# A helical minibinder against a Bacteriovorax CBS domain protein

The target, a CBS domain-containing protein from an unclassified Bacteriovorax (possibly one domain of it): MTELVELLEYTISELGANKPKLVLQTDKVSKALNLMRENGATSCLVVNEDASLAGIITERDIIQNITGHDELLNDPIEKHMTKDPQTVKANDSVIIALSLMSRGKFRNLPVIDMEGKATGVINMSDVMLFFTNHLRDD

The starting 72-residue minibinder: MSLKELIKALEDALGIAQEDTREFNAALENVSKPDKALALSFIEHFDGEIRTVEKVLRRLRRAYRRERRRRR

A model of the two together, with the target as the first chain:
């Protein structure tokens, strides 16, 4: 009981978001693929030139729409990205992030600052590993 | 959020992940192996994530059953 209450109170800053892989809306889809492959990442955050968040392109987008269609690799990322994705801030609870990902059928959640700039990304694996490290059998 | 609600959220997430895996494999069915190497690595990641969700869910369900027994 006490451990579960603590789990409900942890913030995203305490979890530690991953450094995001950033691309521009006008970058080619191939750039996002290369960044994901090179870094073992499941998403790229799509930003404006001022670093404000514009969208996200994910492993789901790649698998469902891009793989097997080499002609799309030269398309601009904005054509294939999810615009205005659900986001969180570093002081939001880990439980809020889990709830958003579970209900929204998405596995990657951008972290933004008060100015809307992309500062991190968390995925379901990050949250699950965090829970594994913080849950104890009683 | 209650323990019951957390369990429900993870059950929903697990269901979505399992459905995604089926959809992803279907989407890749006719794609040559070299063309889908990155996508297959994503599916491998999903499989690991599913196992981790199942592990966490088993622990939470056990805690929930203990909590219910204490209240009876």
């Amino acid at each position: 009981m006490t451990e579960l209450v603590e789990l409900l109170e942890y913030t995203i800053s305490e979890l530690g978001a991953n450094k995001p892989k950033l691309v521009l809306q006008t970058d080619k889809v191939s750039k996002a693929l290369n960044l994901m492959r090179e870094n073992g990442a499941t998403s790229c955050l799509v930003v404006n030139e001022d670093a404000s968040l514009a969208g996200i392109i994910t492993e789901r987008d790649i698998i469902q729409n891009i793989t097997g269609h080499d002609e799309l690799l030269n398309d601009p990322i904005e054509k294939h990205m999810t615009k205005d994705p659900q986001t969180v801030k570093a002081n939001d609870s880990v439980i809020i992030a889990l709830s958003l990902m579970s209900r929204g059928k998405f596995r990657n959640l951008p972290v933004i600052d008060m100015e809307g700039k992309a500062t991190g990304v968390i995925n379901m694996s990050d949250v699950m590993l965090f829970f594994t490290n913080h849950l104890r059998d009683d | 959020m209650s323990l019951k609600e957390l369990i429900k959220a993870l059950e929903d997430a697990l269901g979505i992940a399992q459905e995604d895996t089926r959809e992803f494999n279907a989407a890749l069915e006719n794609v040559s192996k070299p063309d889908k190497a990155l996508a297959l690595s994503f599916i491998e990641h999903f499989d690991g994530e599913i196992r981790t969700v199942e592990k966490v869910l088993r622990r939470l369900r056990r805690a929930y059953r203990r909590e219910r027994r204490r209240r009876r």

The binder laid two helices across a mostly helical site. Target M36, I62 and I63 formed a hydrophobic patch at one end, target L98, M124, M128 and F131 formed another, and the charged E59, R60 and R107 lay between them. Nothing was measured: all structures and outcomes here were computational predictions.

## The ends of the interface

Applied to the starting sequence, E23A with L38I was predicted to disfavor binding. Binder A23 could not keep glutamate's salt bridge to target R60, while I38 packed against target L33 and R37 as leucine had. The lost charge pair may have mattered, but binder L28 and A39 also lost their packing.

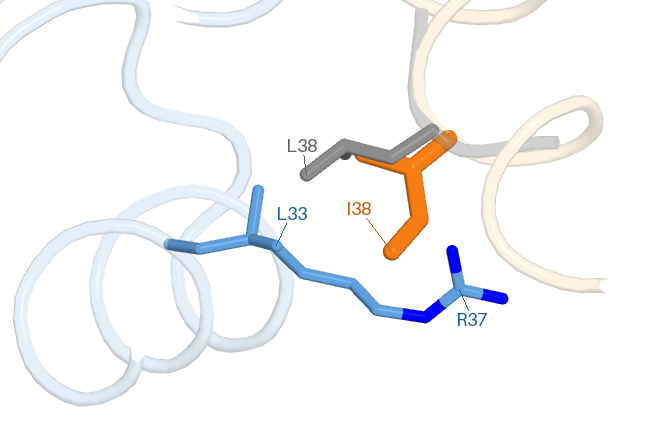
Binder L38I beside target L33 and R37, with the old side chain gray, the new one orange and target residues blue. In every panel, a dashed line is a polar contact in that particular model; the text counts only contacts that most of the models share.

With A9S, A39K and R59W installed, the next candidate was predicted to be an inferior binder. Binder S9 made a backbone hydrogen bond to target S102, and W59 spread over target L135, R136 and D137. However, K39 gave up alanine's contact with target T67, perhaps because a long, charged side chain fitted poorly there.

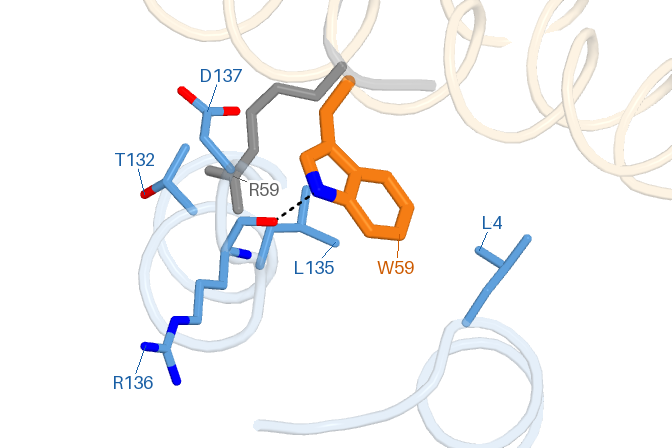
Binder R59W with target T132, L135, R136 and D137.

The A9L and A63M substitutions enhanced predicted affinity. In the binder's first helix, alanine 9 had only grazed target S102, whereas leucine packed against target L98, S99 and S102. In the second helix, M63 just reached target E3. The longer reach at position 9 was the more plausible cause, though it was not tested alone. This candidate became the parent sequence.

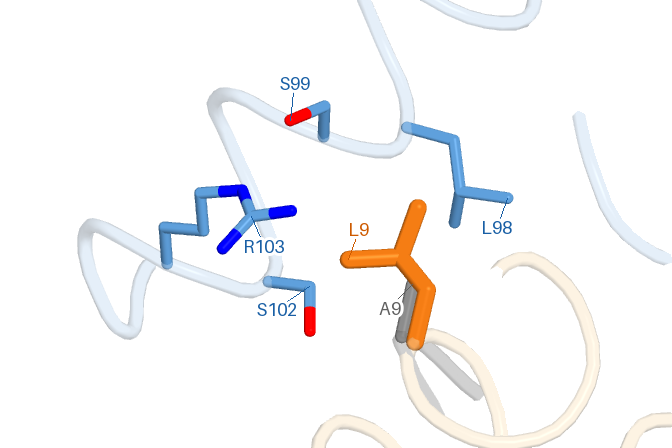
Binder A9L with target L98, S99, S102 and R103.

## The center, from target M36 to R107

The expected effect of A27M with F42M on affinity was detrimental. Binder F42 had covered target M36, T42, E59, I62 and I63, but methionine kept only E59 and I63. Firmer packing of binder M27 on target I63 apparently did not make up for losing a broad, rigid ring.

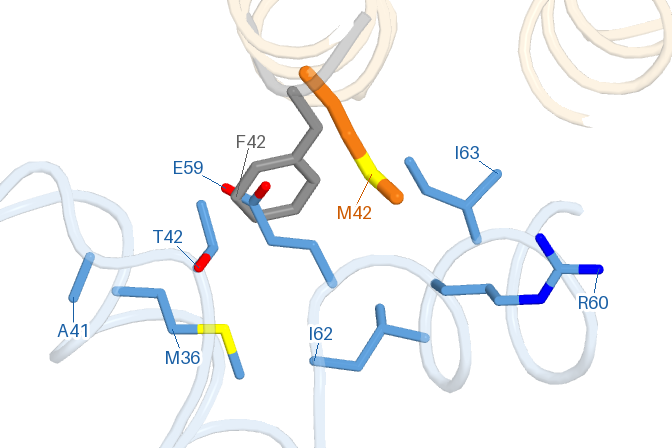
Binder F42M among target M36, T42, E59, I62 and I63.

D35T and E49V likely made the binder far looser than the parent sequence. Binder E49 had formed a salt bridge with target R107 and a hydrogen bond with target S125. Valine could form neither, and packed on target S125, M128 and L129 instead. Binder T35 moved from grazing target T67 and G68 to packing on I63. Leaving the target's arginine without this partner was a plausible cost.

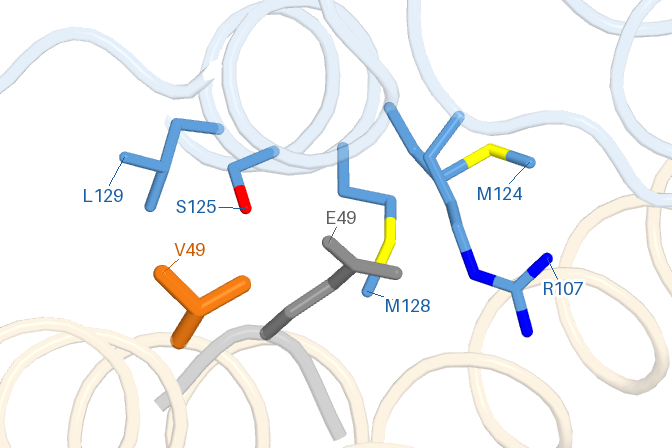
Binder E49V with target R107, M124, S125, M128 and L129.

Adding S41Q and V53I was predicted to make binding tighter. Binder S41 had made no lasting contact, but the longer glutamine hydrogen-bonded to the backbone of target M36 and lay against R37. Binder I53 stayed on target M128, offering a little more nonpolar surface than valine. Either could have helped, and both entered the parent sequence.

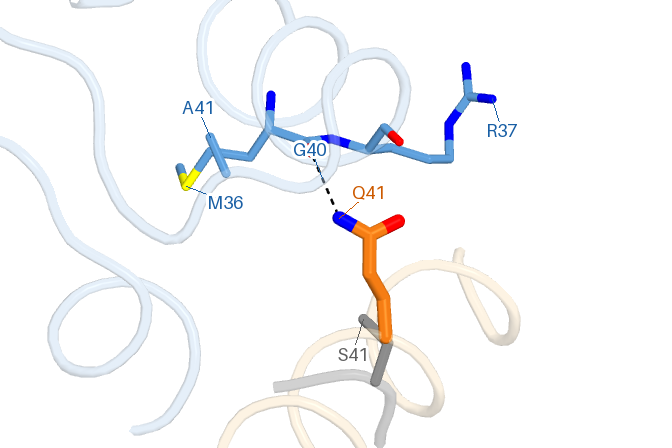
Binder S41Q with target M36, R37, G40 and A41.

Applied to this parent sequence, I16D with E49N disfavored binding in the prediction. Binder D16 gained a salt bridge to target K105 but lost isoleucine's packing on S102. The neutral N49 touched target M124 and S125 without pairing with R107. Both replacements of E49 had thus broken that salt bridge and accompanied a decline, suggesting that its charge mattered.

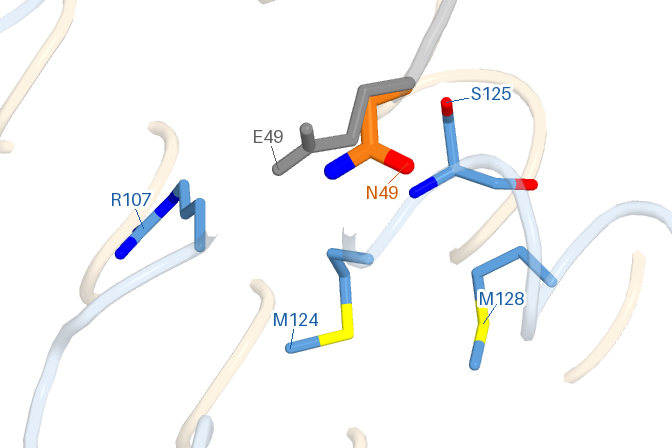
Binder E49N with target R107, M124, S125 and M128.

With E23Q, F42W and R72Q installed, the candidate was modelled as an equivalent binder. Binder W42 covered much the same patch as phenylalanine and added a hydrogen bond to the backbone of target A41, consistent with a site suited to aromatic rings. Binder position 23 was by then only brushing the target with either residue, and position 72 made no stable contact.

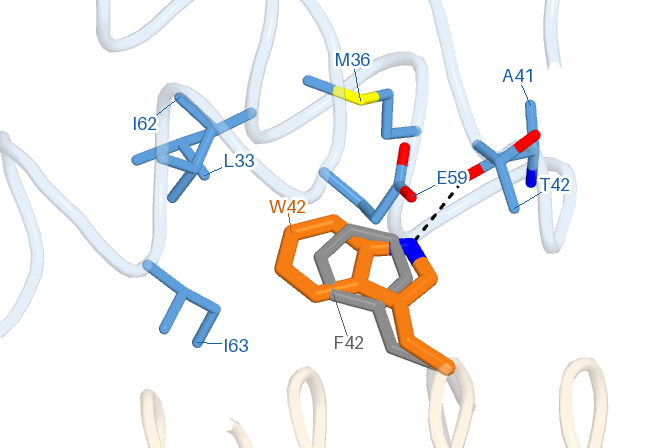
Binder F42W with target M36, A41, E59, I62 and I63.

## The hydrophobic face and its polar margins

The L10F and P34A substitutions were neutral for predicted affinity. Binder F10 kept leucine's contacts with target L98 and M128 and extended to F131, but binder V56 lost M128, so packing may simply have been redistributed. A34 gave up only proline's faint contact with target D70.

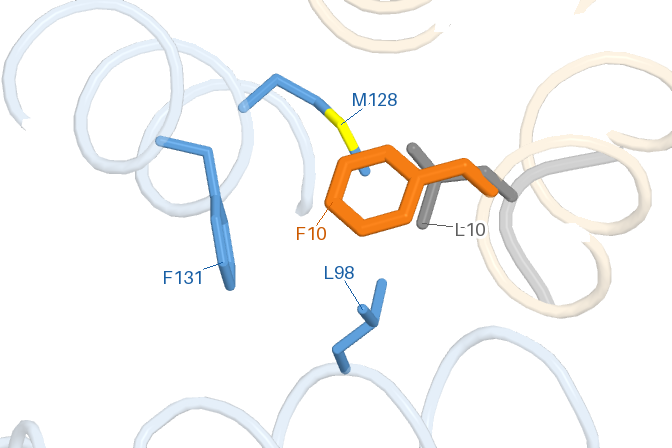
Binder L10F with target L98, M128 and F131.

No effect on affinity was expected from M1S with R59V. Binder S1 lost methionine's packing on target L8 and I95. Binder V59 still touched target L135 and D137, but without arginine's hydrogen bond and salt bridge. These peripheral interactions seemed dispensable, perhaps because water competes well for exposed polar groups.

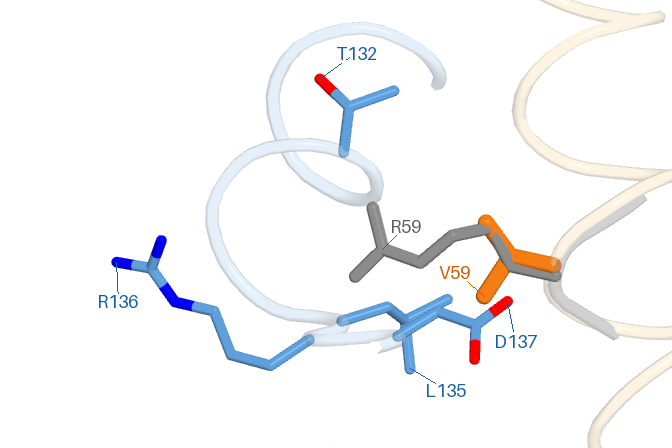
Binder R59V with target T132, L135, R136 and D137.

F46Y and R70H likely left the binder neither tighter nor looser. Binder Y46 packed on target E59 and R107 as phenylalanine had and hydrogen-bonded to both, but lost target I63. The new bonds may only have repaid the cost of taking a hydroxyl out of water. Binder position 70 stayed clear of the target.

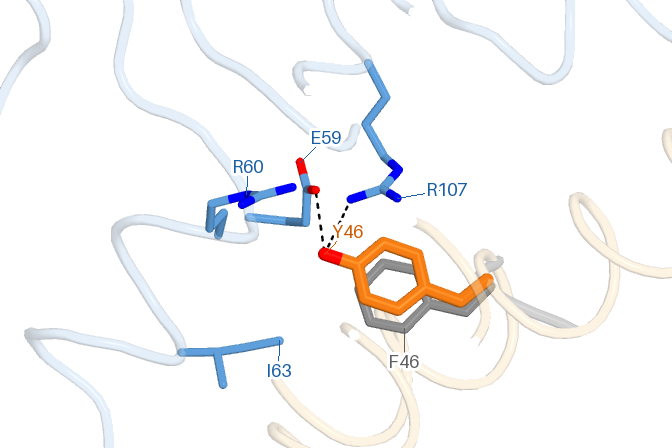
Binder F46Y with target E59, R60, I63 and R107.

Adding L9Q and H45Q was predicted to leave binding no different. Binder Q9 traded leucine's packing on target L98 and R103 for hydrogen bonds to S99 and S102, which suggested that reach mattered more here than hydrophobicity. Binder Q45 similarly exchanged histidine's packing on target T42 for a hydrogen bond to the G40 backbone.

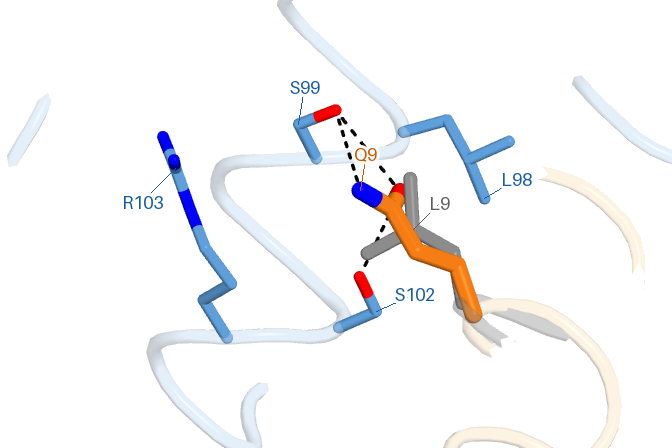
Binder L9Q with target L98, S99, S102 and R103.

Applied to the parent sequence, M1Y with R66A was computed to be binding-neutral. Binder Y1 kept target I95 and swapped L8 for packing and a hydrogen bond with S99. Binder A66 lost arginine's salt bridge to target D138, a residue at the chain's tip that probably offered little anchorage.

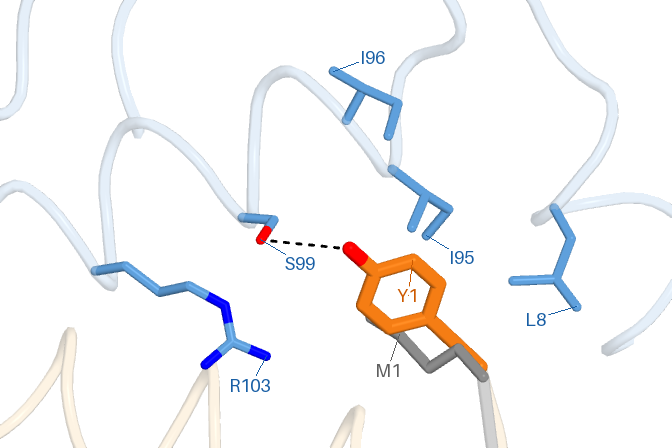
Binder M1Y with target L8, I95 and S99.

## Around target S102, M128 and L135

With D12L, P34G and L60V installed, the candidate was predicted to be a superior binder. Binder L12 packed on target S102, which aspartate had hardly reached. Binder G34 made no contact itself, but its neighbor D35 gained target T67 and a hydrogen bond to the G68 backbone, as it had in the P34A candidate without benefit. Binder V60 drew back from target L135. The new leucine packing was a reasonable explanation, though unproven, and all three substitutions joined the parent sequence.

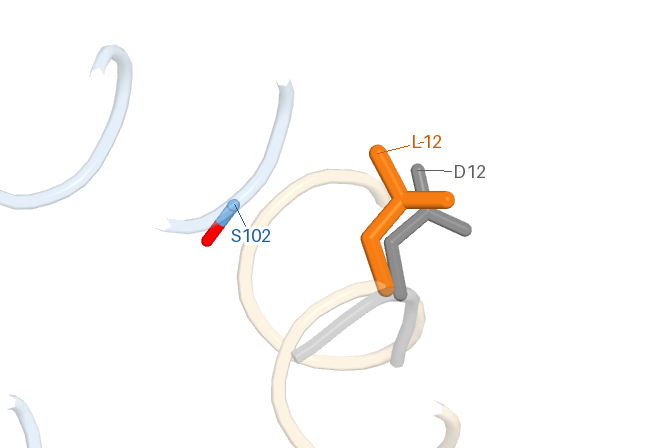
Binder D12L beside target S102.

The L10E, V56E and V60P substitutions sharply reduced predicted affinity, and the binder could no longer be placed reliably on the target. Binder L10 and V56 had both rested on target M128, with V56 also on F131. Glutamates there would put charge against a nonpolar surface, while proline at position 60 could disrupt the second helix. Any of these might have been responsible.

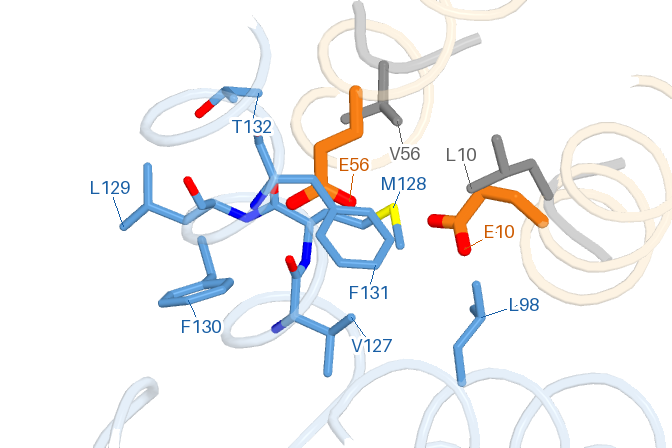
Binder V56E and L10E laid onto the parent sequence's pose, near target L98, M128 and F131.

For Q41N, F46Q and R59K together, no effect on affinity was expected. The shorter binder N41 lost the hydrogen bond to target M36, so that bond appeared inessential. Binder Q46 lost phenylalanine's packing on target E59 but hydrogen-bonded to R107. Binder K59 kept arginine's hydrogen bonds to the backbone of target T132 and L135, without the D137 salt bridge.

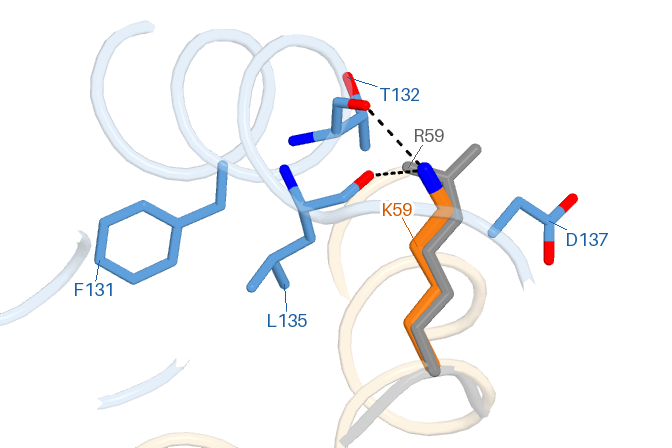
Binder R59K with target T132, L135 and D137.

## What this target wants

The best design carried A9L, D12L, P34G, S41Q, V53I, L60V and A63M. It was predicted to bind far better than the start, with a confidently modelled interface.

Its sequence: MSLKELIKLLELALGIAQEDTREFNAALENVSKGDKALALQFIEHFDGEIRTIEKVLRRVRRMYRRERRRRR

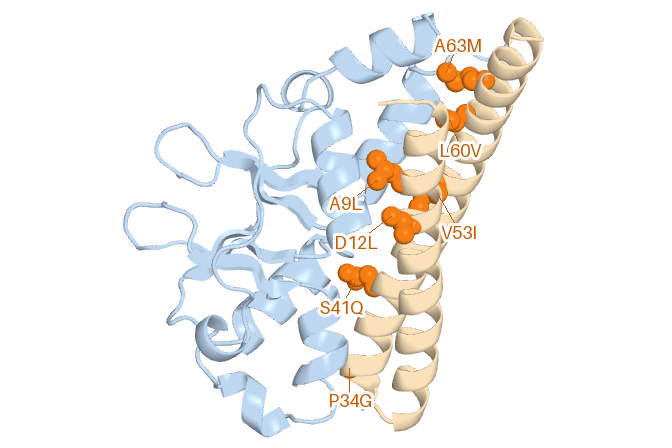
The final complex, with the target pale blue, the binder pale orange and side chains changed from the start as orange spheres.

Because substitutions always came in groups, each preference was an inference. The predictions favored an aromatic ring at binder position 42 over target M36 and I63, glutamate at 49 against target R107, and nonpolar side chains at 10, 53 and 56 around target M128. Near target S99 and S102, they favored leucine or glutamine at binder position 9, and probably leucine at 12. Binder positions 1, 45, 46 and 66 tolerated varied chemistry, and 59 accepted valine or lysine.

The predictions argued against removing the charge at binder position 49, replacing the ring at 42 with methionine, and combining charges on the hydrophobic face with a proline inside the second helix.